Client: My target is an AraC family transcriptional regulator from Caballeronia, possibly a single domain: MSQSHFSRAFKNATGQPPHFCLTTERLKFAQSMLSEGTLPLIDVAARAGFQTQQHFTEVFHRYVGSTPRAFRLANARSKRR

My starting nanobody is: DVQLVESGGGLVQPGGSLRLSCAASGRTYDTIISGWFRQAPGKEREFVVAIALLGGTKDAVSLEGRFTISRDNAKNTVYLQINSLRPEDTAVYYCASAKPSKGYLREDPSEYDYWGQGTLVTVSS

A model of the two together, with the target as the first chain:
Amino acid sequence: MSQSHFSRAFKNATGQPPHFCLTTERLKFAQSMLSEGTLPLIDVAARAGFQTQQHFTEVFHRYVGSTPRAFRLANARSKRR
Amino acid sequence: DVQLVESGGGLVQPGGSLRLSCAASGRTYDTIISGWFRQAPGKEREFVVAIALLGGTKDAVSLEGRFTISRDNAKNTVYLQINSLRPEDTAVYYCASAKPSKGYLREDPSEYDYWGQGTLVTVSS
């Protein structure tokens, strides 16, 4: 979604992931969701357009350099300051 | 193909700092990992630090956090900030980058596809 705002993704929790044509855009969207809240990783994966949490984790790790869980934890620690 | 050019090396006093730059040109959108390596005379090329396209970093534990990588995507440039320099940090510093293949921040030089020609950092003793 060009808005990068998560209101549509939240409203369309059961809807189709819109317009993900590049892996990096899917992963940027996932990073935003991981930074914002506590959605289960399977739901983050689905909303980012991945069919499985396992595939999401592998691709996220490759492009981001950490797992989705580790990324969320690191962001939580940074924000506590 | 991707071309990498390092700059910023030079002579520095112990305890000093340097910032190295690695300018990338060519088909840079194909690479997802950038890293810094170094090679002192008579030694093998050694991993220093790497950064993933989407922001994750990994550094060599033995370097105790003195080496920090950052990236300016608008300039296609990766930086290495070196602090608290010691004589044993004297080496040629190489910038490297890698295409998507195995998906991890990589410490092994054989995992990198493109290399610069290096910039010399000398720390006086």

Where is the site?

Consultant: It comprises the target's helical residues Thr24, Leu27, Lys28, Gln31 and His61 through Val64, plus Gly65 in a loop. Numbering is sequential along each chain, not by antibody convention. All structures and binding effects here are computed, with no experimental test.

Client: Consider glycine in place of the binder's Ser101 and glutamate in place of Pro109, in CDR3. Do they raise, lower or preserve binding?

Consultant: They roughly preserve predicted binding, so the start remains the parent. Neither design docks convincingly, leaving no contacts to compare.

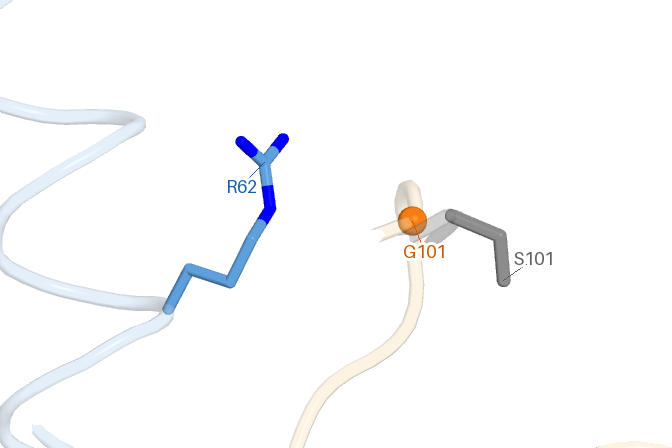
Glycine in place of Ser101, with target Arg62; old side chains are gray, new ones orange and target residues blue. In every panel, a dashed line is a polar contact in that particular model; the discussion ignores those that don't recur across predictions.

Client: Should I expect aspartate in place of Ala52 and isoleucine in place of Leu53 to change binding?

Consultant: Yes, for the worse, in the prediction. CDR2 gains a charge and a beta-branched residue, but no reliable pose shows whether either matters.

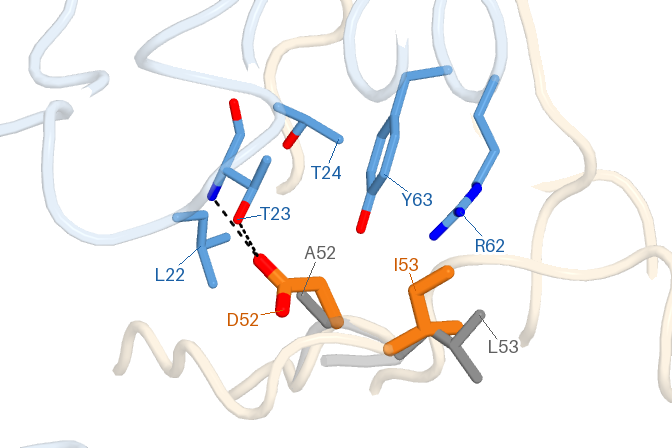
Aspartate and isoleucine in place of Ala52 and Leu53, with target Thr24, Arg62 and Tyr63.

Client: Do proline in place of Ala52 and tryptophan in place of Leu54 make the binder stickier?

Consultant: No, it is predicted to be less sticky. Proline restricts the backbone and tryptophan adds bulk, which might distort CDR2, though its placement is uncertain.

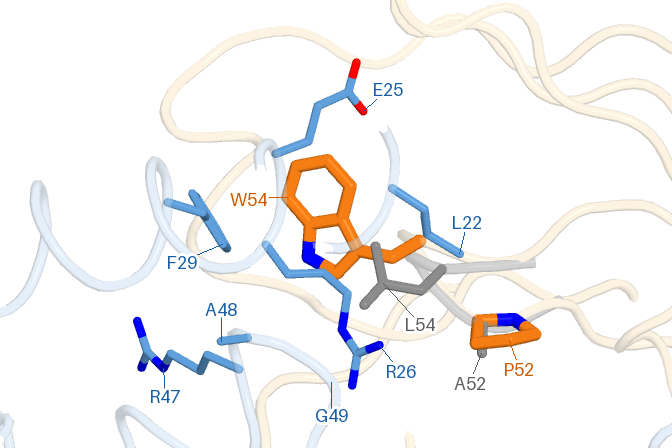
Proline and tryptophan in place of Ala52 and Leu54, with target Glu25, Arg26 and Phe29.

Client: Suppose I introduce phenylalanine in place of Ile32 and aspartate in place of Gly56. What happens?

Consultant: Predicted binding decreases. CDR1 gains a ring and CDR2 loses a flexible glycine, but no dependable contacts explain the drop.

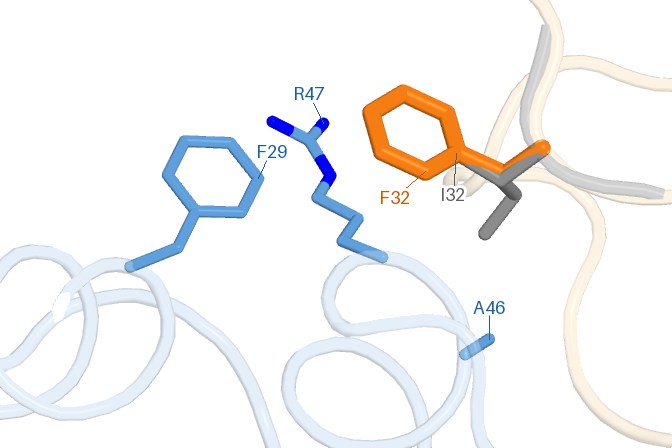
Phenylalanine in place of Ile32, with target Phe29, Ala46 and Arg47.

Client: How would serine in place of Ala52 and alanine in place of Leu53 change the interaction?

Consultant: They are expected to weaken it. Losing hydrophobic surface from CDR2 could be the cause, although docking remains unresolved.

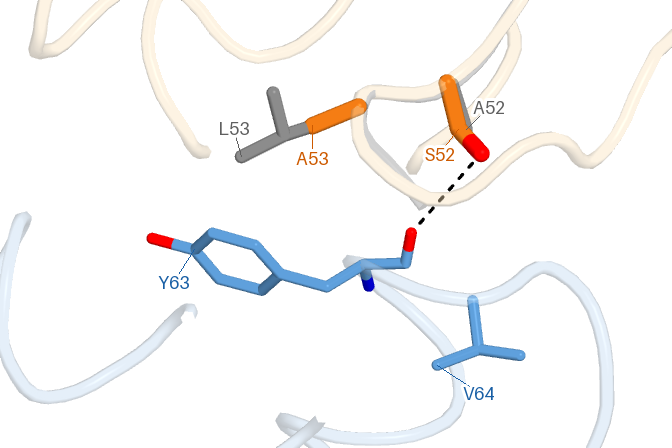
Serine and alanine in place of Ala52 and Leu53, with target Tyr63 and Val64.

Client: Consider glutamate in place of Leu54 and proline in place of Gly103. Does binding rise, fall or hold?

Consultant: It falls in the model. The mutations add charge to CDR2 and stiffen CDR3, with no trustworthy interface to interpret.

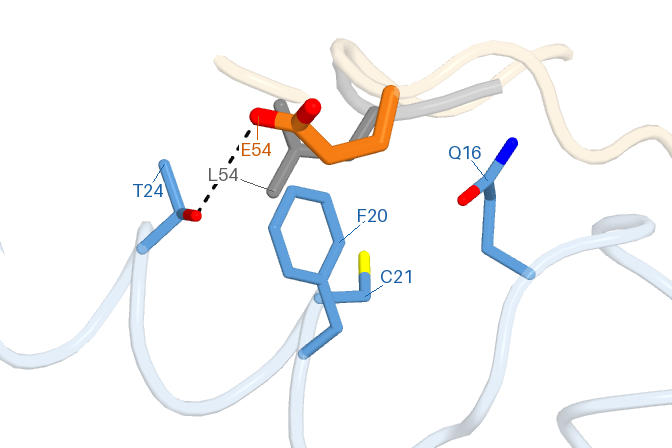
Glutamate in place of Leu54, with target Gln16, Phe20 and Thr24.

Client: Should phenylalanine in place of Leu54 and histidine in place of Tyr104 leave binding intact?

Consultant: No, predicted binding worsens. CDR2 gets bulkier and CDR3 takes a smaller, more polar ring. Without a settled pose, the cause stays open.

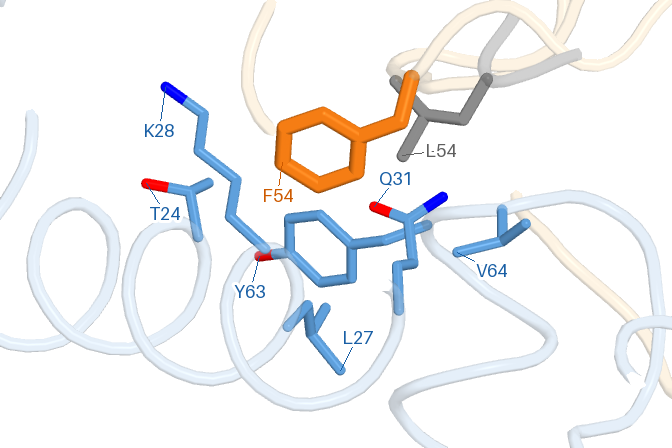
Phenylalanine in place of Leu54, with target Leu27, Tyr63 and Val64.

Client: Do valine in place of Ile32 and leucine in place of Tyr104 make it stickier?

Consultant: Yes, stickier by prediction, and this mutant becomes the parent. A credible pose emerges, with CDR1's Val32 against target Tyr63 and CDR3's Leu104 against target His61 and Arg62. Smaller hydrophobic side chains may let the loops seat, though neither mutation can take sole credit.

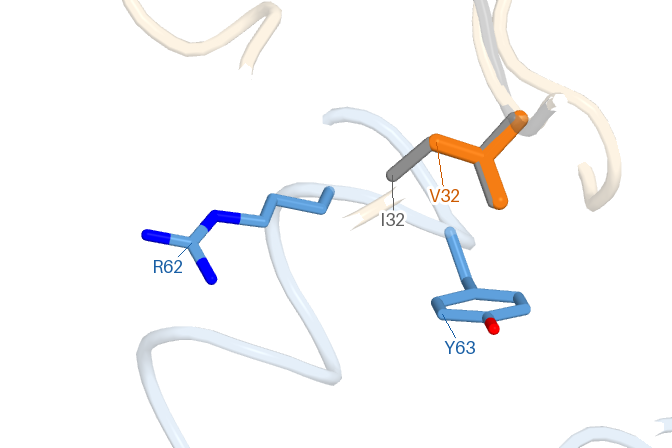
Valine in place of Ile32, with target Arg62 and Tyr63.

Client: Say I introduce arginine in place of Tyr29 and glutamate in place of Pro100. What happens?

Consultant: Predicted binding decreases sharply, and the pose becomes uncertain. In the parent, CDR1's Tyr29 rests on target Gln16, Pro17 and Phe20. CDR3's Pro100 lies against target Tyr63 and makes a backbone hydrogen bond to target Arg62. Flexible, charged replacements may spoil that packing.

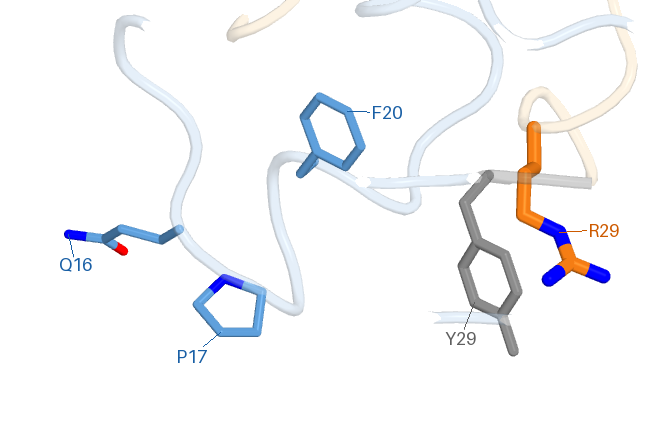
Arginine in place of Tyr29, with target Gln16, Pro17 and Phe20.

Client: How would tyrosine in place of Leu54 and histidine in place of Arg106 change the interaction?

Consultant: They would greatly weaken it in the model, leaving no clear pose. The parent's Leu54 nestles against target Leu27, Tyr63 and Val64, bonding backbone to backbone with that tyrosine, while CDR3's Arg106 touches target Gly65. A longer, polar-tipped ring may not fit where leucine does.

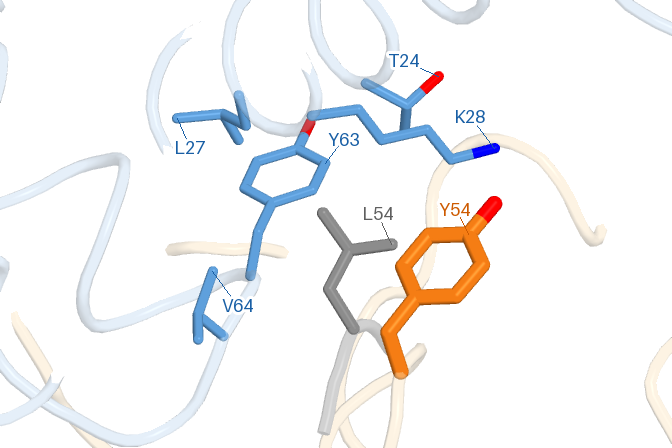
Tyrosine in place of Leu54, overlaid on the parent's pose, with target Leu27, Tyr63 and Val64.

Client: Consider tryptophan in place of Tyr29, again with tyrosine in place of Leu54. Is binding raised, lowered or preserved?

Consultant: Predicted binding is greatly lowered, and docking is unreliable. Both packing residues grow. Tyrosine at binder position 54 looks increasingly suspect, but never appears alone.

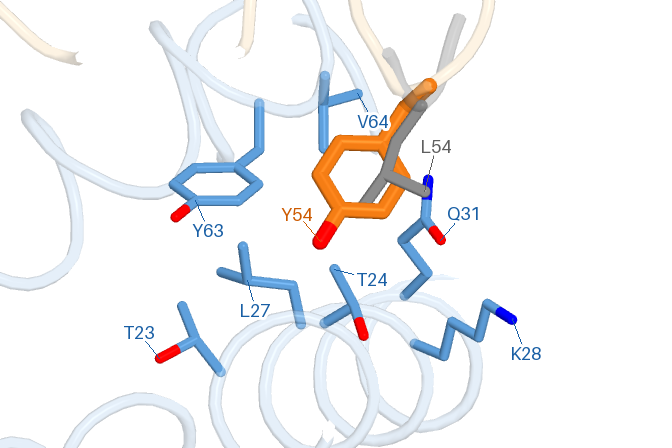
Tyrosine in place of Leu54, overlaid on the parent's pose, with target Thr24, Lys28 and Gln31.

Client: Should I expect phenylalanine in place of Tyr29 and tryptophan in place of Lys102 to change binding?

Consultant: Yes, much for the worse, with no firm pose predicted. The binder's Tyr29 loses only a hydroxyl, while Lys102, which just grazes target Arg62, becomes bulky. Crowding in CDR3 is plausible but unproven.

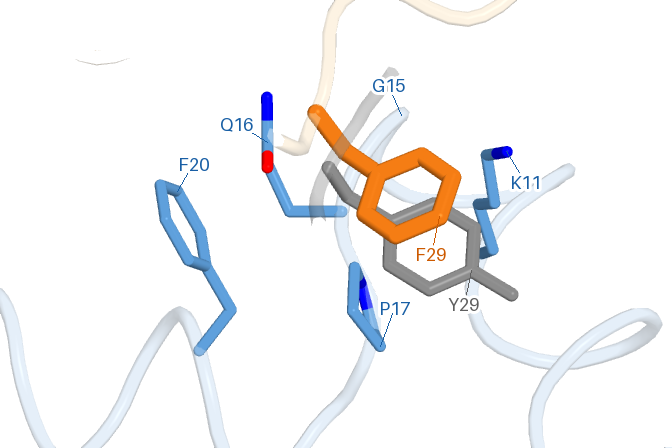
Phenylalanine in place of Tyr29, with target Gln16, Pro17 and Phe20.

Client: Do serine in place of Gly56 and proline in place of Arg106 make it stickier?

Consultant: No, far less sticky as modelled, and no longer reliably docked. The parent's Gly56 shares a backbone hydrogen bond with target Val64, and its Arg106 meets target Gly65. Both replacements restrict the backbone, perhaps disrupting those contacts.

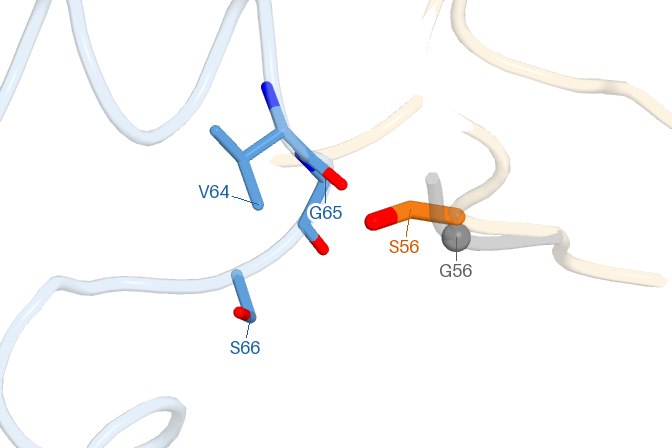
Serine in place of Gly56, overlaid on the parent's pose, with target Val64, Gly65 and Ser66.

Client: What happens if I introduce aspartate in place of Ile33 and tryptophan in place of Pro100?

Consultant: Computed binding decreases steeply, and the pose is again unclear. CDR1's Ile33 only brushes target Arg62, so losing the proline's fit against target Arg62 and Tyr63 may matter more, though the new charge could also hurt.

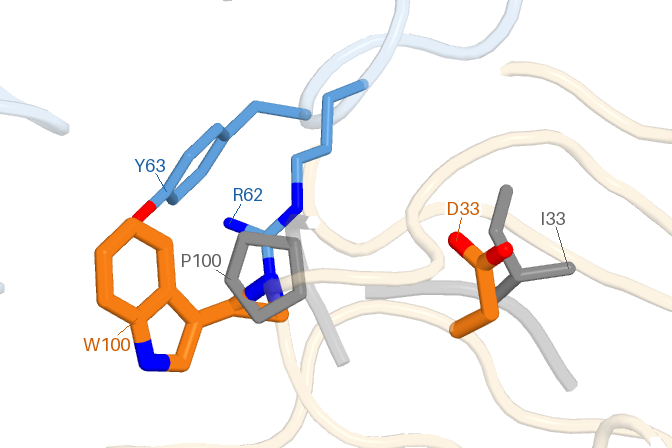
Aspartate and tryptophan in place of Ile33 and Pro100, with target Arg62 and Tyr63.

Client: How would tryptophan in place of Ala52 and glycine in place of Lys102 change the interaction?

Consultant: They are predicted to strengthen it, making this mutant the parent. The binder's Ala52 reaches only target Val64, whereas Trp52 spreads across target Tyr63, Val64 and Gly65. Its Gly102 trades lysine's glancing contact for a backbone hydrogen bond to target Arg62. Broader packing and removing a positive charge near that arginine may both help.

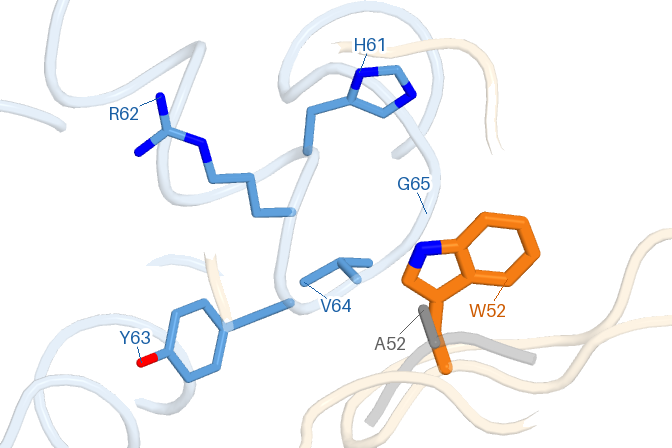
Tryptophan in place of Ala52, with target Tyr63, Val64 and Gly65.

Client: Consider arginine in place of Tyr29 and threonine in place of CDR3's Glu111. Do they raise, lower or preserve binding?

Consultant: They raise predicted binding, and both are kept. The contacts don't explain why: neither position touches the target steadily, before or after, and binder Arg106 now approaches the like-charged target Arg62. Binder Tyr29 has already lost its packing in this parent, which may be why arginine is tolerated here.

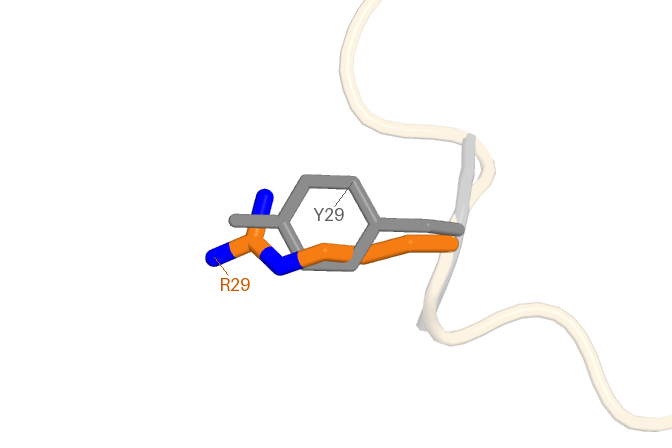
Arginine in place of Tyr29, with no target residue close enough to show.

Client: Which design is best overall?

Consultant: That latest mutant, predicted to bind far better than the start, with moderate confidence in its interface: DVQLVESGGGLVQPGGSLRLSCAASGRTRDTVISGWFRQAPGKEREFVVAIWLLGGTKDAVSLEGRFTISRDNAKNTVYLQINSLRPEDTAVYYCASAKPSGGLLREDPSTYDYWGQGTLVTVSS

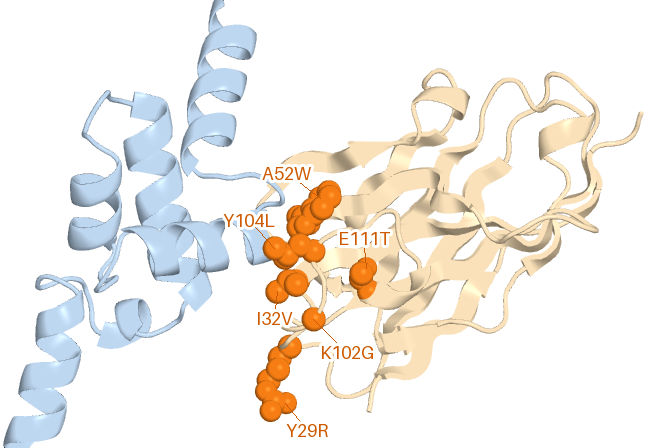
The whole final complex, with target pale blue, binder pale orange and side chains differing from the start as orange spheres.

Client: What does this target want from a binder?

Consultant: The predictions favor hydrophobic packing around target Tyr63 and Val64, plus backbone hydrogen bonds to target Arg62. On the binder, that means compact Val32, broad aromatic Trp52 and aliphatic Leu53 and Leu104, with Pro100 and Gly102 supplying those bonds. Binder Leu54 bridges the site, touching target Thr24, Leu27, Lys28, Tyr63 and Val64, with backbone hydrogen bonds to target Gln31 and Tyr63.

They disfavor mutants with aromatics or glutamate at binder position 54, tryptophan at 102, or replacements for Gly56 or Pro100. Because every mutation comes paired, each single-position preference remains an inference.